User: How can a small protein grip an exposed strand edge, where backbone groups need hydrogen-bond partners and greasy side chains lie beside charged ones? That is the problem at this site on a bacterial ApaG domain-containing protein.

Target: METRPNYVIKRPLSNTANGLRVTVDRLVHQPDVLTSPDRPHCFAYHITIHNDGDDQVTIRGRKWVVTEASGEVTAVEGDGVVGEFPEISAGEHFSYNSFHVIRSNRAMAEGSYLGINENGAPVVVRIPPFELVVPEPDIGYC

Starting 82-residue minibinder: MYKIGQKFILRIGKIEIEPEIIENEGLLAIKVIIRRIDGNKATELAIYEFPISMVNRPYLEDTIDKIYLEAVKKAVKELLKQ

Modelled complex:
Amino acid sequence: METRPNYVIKRPLSNTANGLRVTVDRLVHQPDVLTSPDRPHCFAYHITIHNDGDDQVTIRGRKWVVTEASGEVTAVEGDGVVGEFPEISAGEHFSYNSFHVIRSNRAMAEGSYLGINENGAPVVVRIPPFELVVPEPDIGYC
Amino acid sequence: MYKIGQKFILRIGKIEIEPEIIENEGLLAIKVIIRRIDGNKATELAIYEFPISMVNRPYLEDTIDKIYLEAVKKAVKELLKQ
């Protein structure tokens, strides 16, 4: 794994359940993206959903909960992922990235995906939890 | 009023690339959908969302085609890492 100044995690994170394996491949602080003043810190997250099971799975929904260091919580739940309903054949994967913006210099992101397999059965997999941490600048010793 | 660049779909062989402007987390962003086309079937391979910095917002109409192209380039680069 390659380490860059704005990479927040050093290695991919992974979680497996119900034949789905979710990896958080990269988490990147994006200081050059000017956001609104009330949530100034932007983080790109890169996720792959692997279907290690035997049946096709369609991703139908996602849930995200972001808890700021202050205790402020932002929750999102809705249909699909990134506005789409990816169909993932057995042994295949679907990759995407998106972003979170936060107010604090630190937050915890958690979430899950809901899918439906080709037999109509629901499948759920958690996203490996990850911290959104604004890197502190190295000012040196004065 | 409204003009946010041209909507378009790029097709390169069996790969279809569709950028579109969206709003997410209070920011405008370019969503790039990458599909493989097999006859009448389209399979979504990847979707990438690139936020548009607020610094670019006042110039969006003048720069949107460049922003779309840059987003497509980034999406292809991300796909090739997979």

Model: The binder lays its fourth strand along target Ser95 and Asn97, with side chains reaching target Val82, Glu84, Phe94 and Phe99. All structures and binding effects here are computed, not measured. Residues belong to the binder unless marked as the target's, and each trial is compared with the working design, the best so far.

User: How does predicted affinity change with lysine in place of Ala46?

Model: It falls sharply. Ala46, on the fourth strand, only grazes target Phe94 and Ser95, yet with lysine the complex cannot be modelled reliably. Such light contacts do not explain the loss.

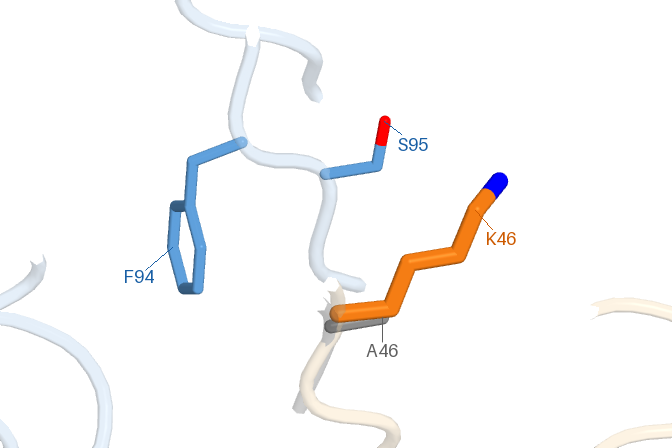
Lysine in place of Ala46 beside target Phe94 and Ser95, with the old side chain gray, the new one orange and target residues blue. Only one of the repeated predictions is pictured each time, with dashes for its possible hydrogen bonds; the discussion ignores those that don't recur across predictions.

User: Is leucine in place of Ile47, with aspartate in place of Glu78 and serine in place of Lys81, an improvement?

Model: No, it is predicted to be on par, and is not kept. Leucine preserves the strand pairing and packing on target Val82 and Glu84, trading target Phe94 for Tyr96. The second helix loses both an attraction and a repulsion to target Arg26, which may cancel.

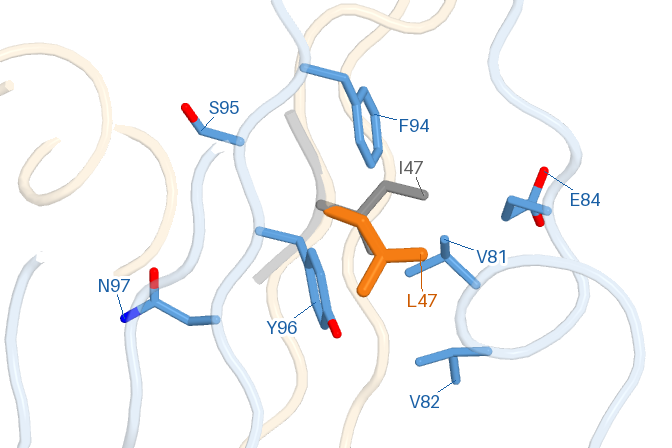
Leucine in place of Ile47 among target Val82, Glu84, Phe94 and Tyr96.

User: Should lysine in place of Glu44 keep, gain or lose binding?

Model: It is expected to lose binding. This fourth-strand position exchanges a repulsion from target Glu84 for a salt bridge, which looks attractive. But Asn24 and Glu25 lose hydrogen bonds to target Ser98 and His100, perhaps outweighing that gain.

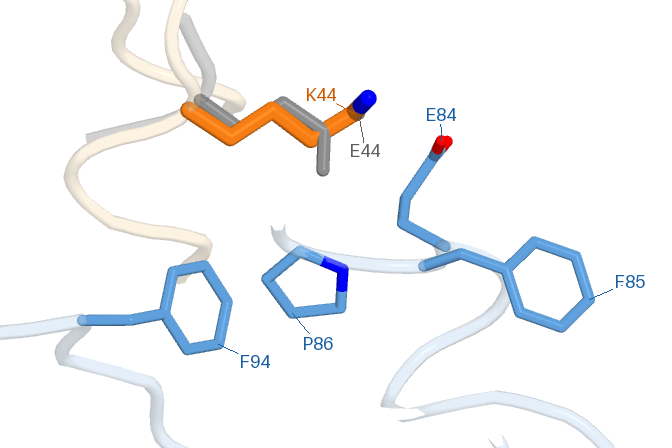
Lysine in place of Glu44 near target Glu84 and Phe94.

User: Would aspartate in place of Ala29, with leucine in place of Ile47, loosen the hold?

Model: Yes, the predicted hold loosens greatly, and no dependable pose emerges. Ala29, on the third strand, rests against target Phe99, where burying a charge would probably be costly. Leucine was tolerated earlier, so aspartate is the likelier cause, though it is not tested alone.

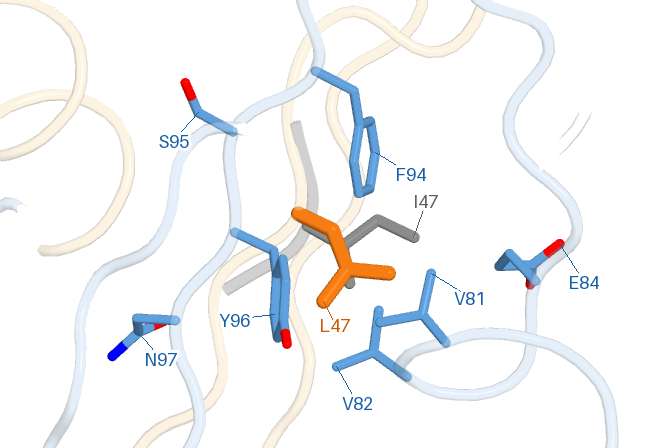
Leucine in place of Ile47, overlaid on the earlier pose, near target Val82, Glu84 and Phe94.

User: Does asparagine in place of Glu25 strengthen, weaken or preserve binding?

Model: It preserves it, by this prediction, and is not adopted. Glu25, in a loop, lies against target Phe99, His100 and Val101 and hydrogen-bonds to the histidine. Asparagine keeps the valine contact and bonds to the backbone of target Phe99, apparently a fair exchange.

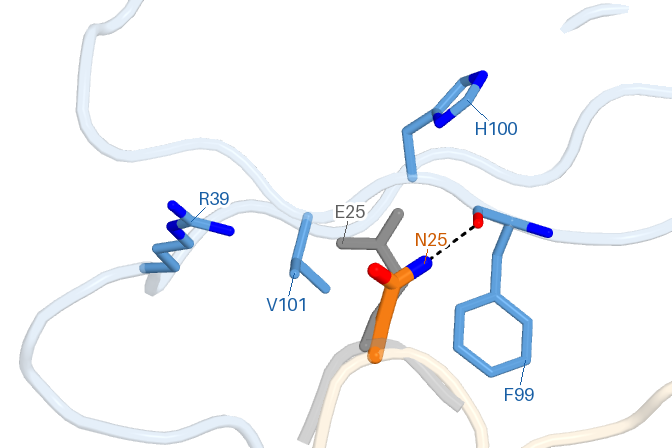
Asparagine in place of Glu25 beside target Phe99, His100 and Val101.

User: What happens to predicted affinity with lysine in place of Leu45, aspartate in place of Glu49 and glutamate in place of Lys74?

Model: It drops steeply. Position 45 loses its backbone hydrogen bond to target Ser95, and Glu78 its salt bridge to target Arg26. Asp49 keeps the old fourth-strand contacts and adds target Phe99, while helical position 74 has no lasting contact either way. Weaker strand pairing may contribute, but no replacement is isolated.

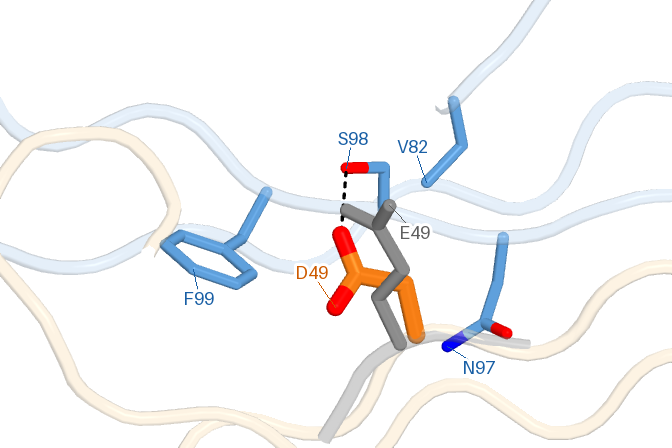
Aspartate in place of Glu49 near target Val82, Asn97, Ser98 and Phe99.

User: Does phenylalanine in place of Glu25 improve on the working design?

Model: No, it is a predicted step backward. The ring merely brushes target Phe99, giving up glutamate's packing and its hydrogen bond to target His100. Ala29 also loses target Phe99. This loop position seems to need a polar side chain.

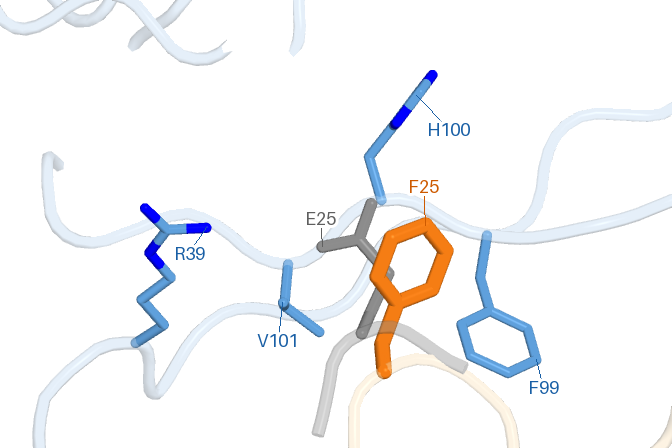
Phenylalanine in place of Glu25 beside target Phe99, His100 and Val101.

User: Is isoleucine in place of Glu44 expected to keep, gain or lose binding?

Model: It is expected to gain, and becomes the working design. Isoleucine still touches target Glu84, without the repulsion, and adds packing against target Phe94. Since lysine fared poorly here, nonpolar contact appears more useful than an opposite charge.

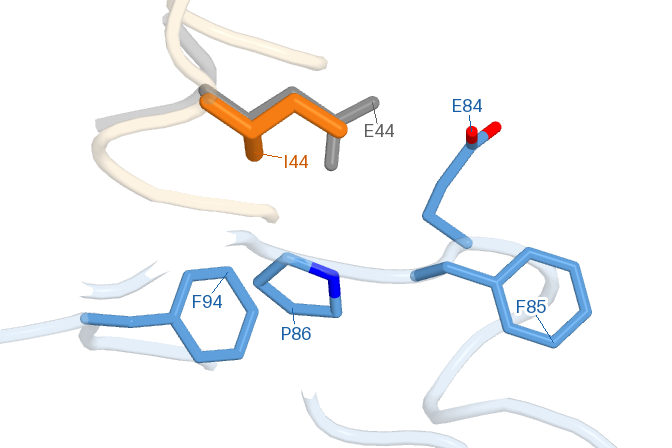
Isoleucine in place of Glu44 near target Glu84 and Phe94.

User: With Ile44 present, would lysine in place of Ala46 loosen the hold?

Model: Yes, the modelled hold loosens. Alanine now sits against target Ser95, which lysine hardly touches. Gln82 also loses its hydrogen bond to that serine, and Glu78 its salt bridge to target Arg26.

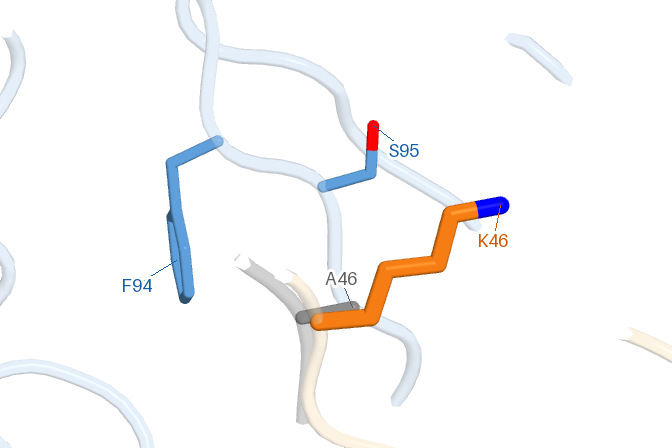
Lysine in place of Ala46 beside target Phe94 and Ser95.

User: What is your estimate for glutamine in place of Glu25 with isoleucine in place of Leu45?

Model: Predicted binding is preserved, and the working design stays. Glutamine loses target His100 but bonds to the backbone of target Phe99 and Val101, again suggesting that hydrogen bonding matters here more than charge. Ile45 keeps the backbone pairing with target Ser95.

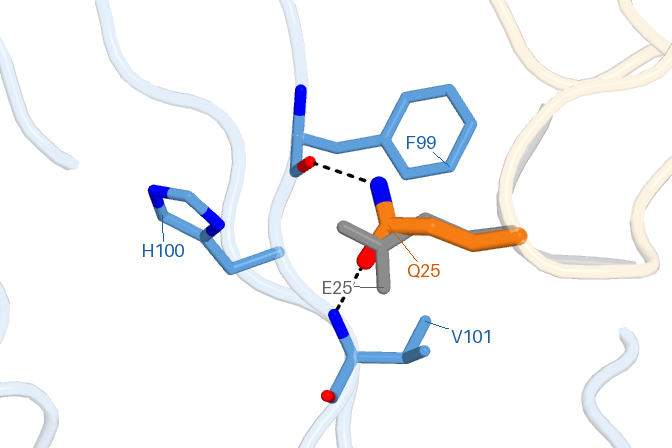
Glutamine in place of Glu25 beside target Phe99, His100 and Val101.

User: Describe the change in predicted affinity with valine in place of Ile33 and aspartate in place of Glu49.

Model: It rises, and both are carried forward. Val33, on the third strand, still touches target Glu84, which gains a salt bridge from Arg35. Asp49 keeps the hydrogen bond to target Ser98 and adds backbone pairing with target Asn97 and packing on target Phe99. Shorter side chains may seat this region better, though Ile47 loses its pairing with target Ser95. Neither earns the credit alone, and Asp49 also appeared in a losing combination.

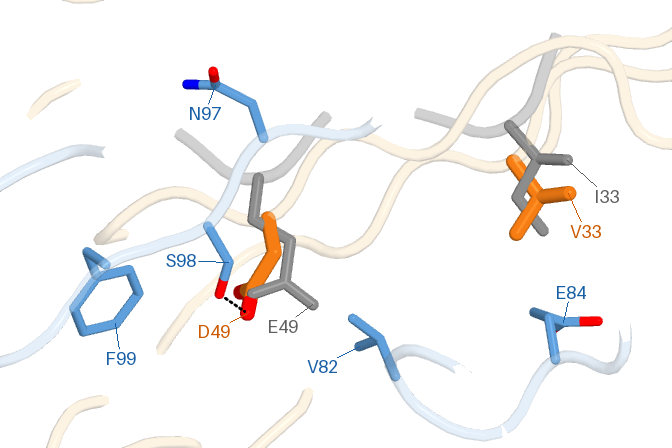
Aspartate in place of Glu49 and valine in place of Ile33, with target Glu84, Asn97, Ser98 and Phe99.

User: Is lysine in place of Ala46, with isoleucine in place of Val76, an improvement?

Model: No, the prediction is worse. Lysine packs more closely on target Ser95 than alanine, and position 76, in the second helix, makes no lasting contact either way. The cost may lie elsewhere: Asp49 loses its pairing with target Asn97, and Tyr59 leaves target Gln30 and Ala44.

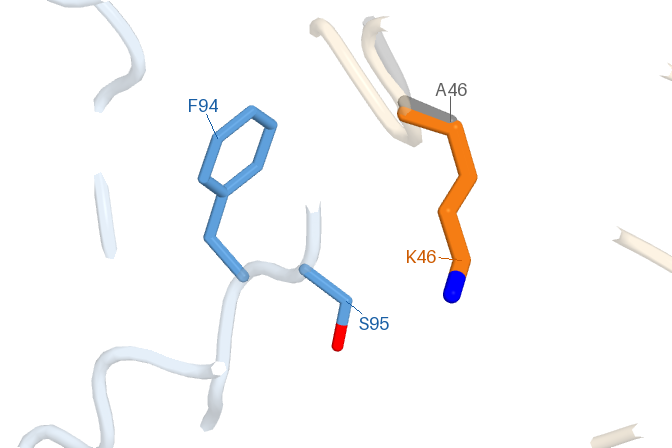
Lysine in place of Ala46 near target Phe94 and Ser95.

User: Should arginine in place of Asp62 keep, gain or lose binding?

Model: A large loss is expected. Asp62, in the first helix, forms a salt bridge with target Arg4. Reversing the charge removes it, and Tyr59 loses target Gln30 and Ala44, suggesting that the bridge helps position this helix.

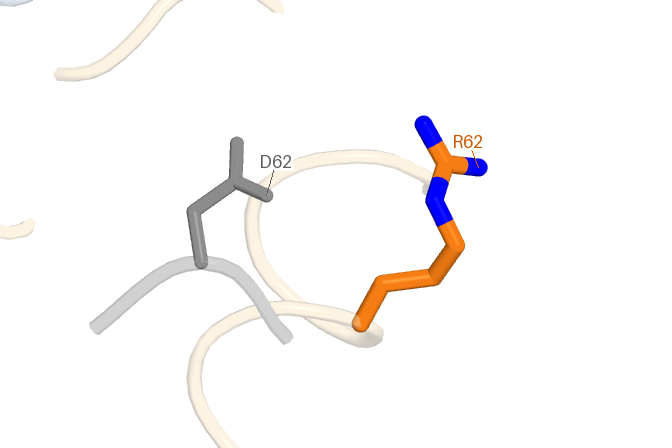
Arginine in place of Asp62, with the old binder overlaid on the new pose and no target residue near enough to draw.

User: Would glutamate in place of Asn24, histidine in place of Lys31 and asparagine in place of Asp62 loosen the hold?

Model: Yes, the predicted hold is far looser, and the binder shifts. Second-strand position 24 loses its hydrogen bond to target Ser98 and packing on target Phe99. Third-strand position 31 loses a salt bridge to target Glu84 and a bond to the backbone of target Val82. The bridge to target Arg4 also goes, so any of the three could be responsible.

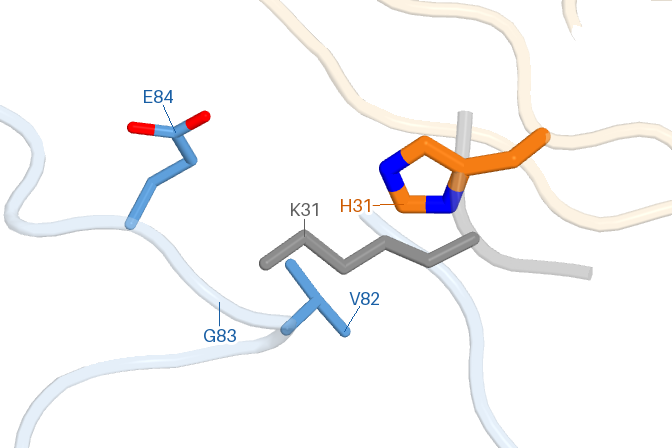
Histidine in place of Lys31 beside target Val82, Gly83 and Glu84.

User: Does glycine in place of Leu27 strengthen, weaken or preserve binding?

Model: It weakens it greatly, by this prediction. Leu27, on the third strand, lies against target Thr35 and Phe99, and glycine has no side chain to fill that space. The binder moves, and Asn24 and Glu25 also lose target Phe99, so leucine probably braces this patch.

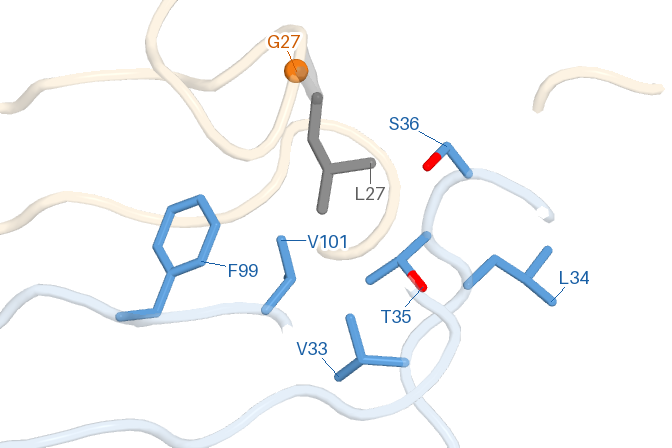
Glycine in place of Leu27 near target Thr35, Phe99 and Val101.

User: How does predicted affinity respond to threonine in place of Tyr48, asparagine in place of Met54 and tyrosine in place of Asp62?

Model: It falls a long way. Fourth-strand position 48 now only skims target Asn97, loop position 54 leaves target Asp32 and Val33, and the bridge to target Arg4 disappears. Their shares cannot be separated, though every variant lacking Asp62 has fared badly.

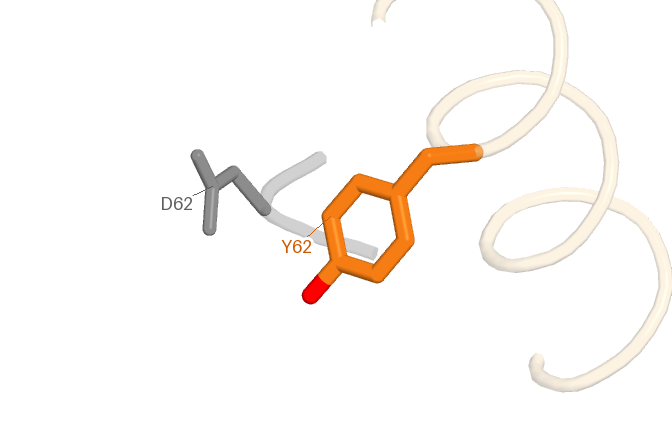
Tyrosine in place of Asp62, with the old binder overlaid on the new pose and no target residue within drawing range.

User: Do methionine in place of Ile44, lysine in place of Ala46 and serine in place of Arg57 improve on the working design?

Model: Yes, they are a predicted improvement, and all are kept. Isoleucine had been packing only on target Phe94, whereas methionine also reaches target Glu84 and Pro86. Lys46 settles against target Ser95. Loop position 57 loses its salt bridge to target Asp32, while Tyr59 gains contact with target Pro31 and Asp32. Broader packing may explain the gain, but no replacement is isolated, and lysine's earlier losses suggest it depends on its surroundings.

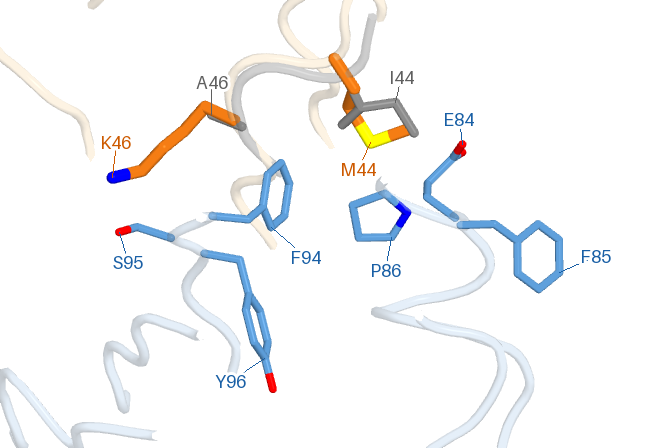
Methionine in place of Ile44 and lysine in place of Ala46, with target Glu84, Pro86, Phe94 and Ser95.

User: Is lysine in place of Pro51 likely to keep, gain or lose binding?

Model: It is predicted to lose heavily, with no trustworthy pose. Pro51, on the fourth strand, nestles against target Val33 and Phe99, a nonpolar surface that probably suits a long, charged side chain poorly.

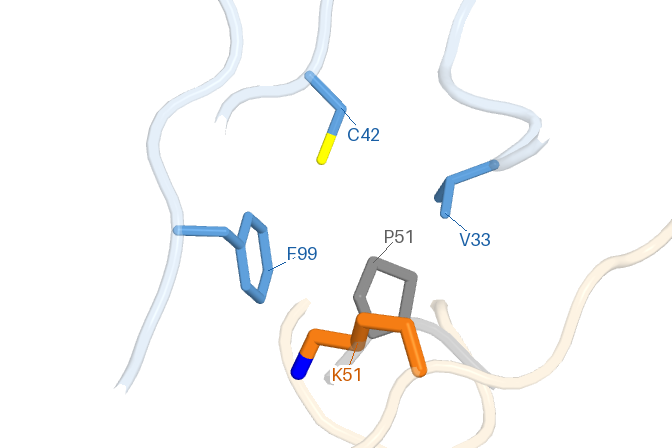
Lysine in place of Pro51 near target Val33, Cys42 and Phe99.

User: Which design ranks best overall?

Model: The working design with Val33, Met44, Lys46, Asp49 and Ser57. It is predicted to bind far better than the start, with a confidently modelled interface.

Its sequence: MYKIGQKFILRIGKIEIEPEIIENEGLLAIKVVIRRIDGNKATMLKIYDFPISMVNSPYLEDTIDKIYLEAVKKAVKELLKQ

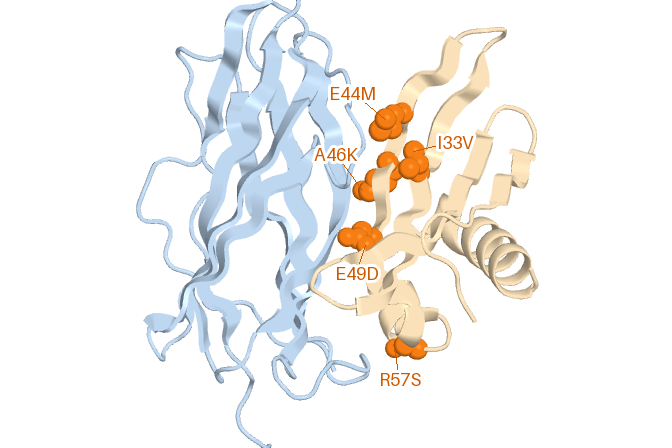
The final complex, with the target pale blue, the binder pale orange and side chains that differ from the start as orange spheres.

User: What does this target want from a binder?

Model: The predictions favor a paired strand, with Ile47 and Asp49 bonding to the backbone of target Asn97, flanked by nonpolar packing. On one side, Leu27, Ala29 and Pro51 cover the patch around target Phe99. On the other, position 44 does best with a hydrophobic side chain against target Phe94.

They also favor keeping specific polar partners: a hydrogen-bonding side chain at 25, Asp62 for target Arg4 (although that bridge is not among the final model's contacts) and, less certainly, Asn24 for target Ser98 and Lys31 for target Glu84.

They argue against charge at 51 and probably 29, glycine at 27, phenylalanine at 25, and lysine introduced alone at 44 or 46. A new salt bridge is no guarantee of better predicted binding when contacts elsewhere are lost.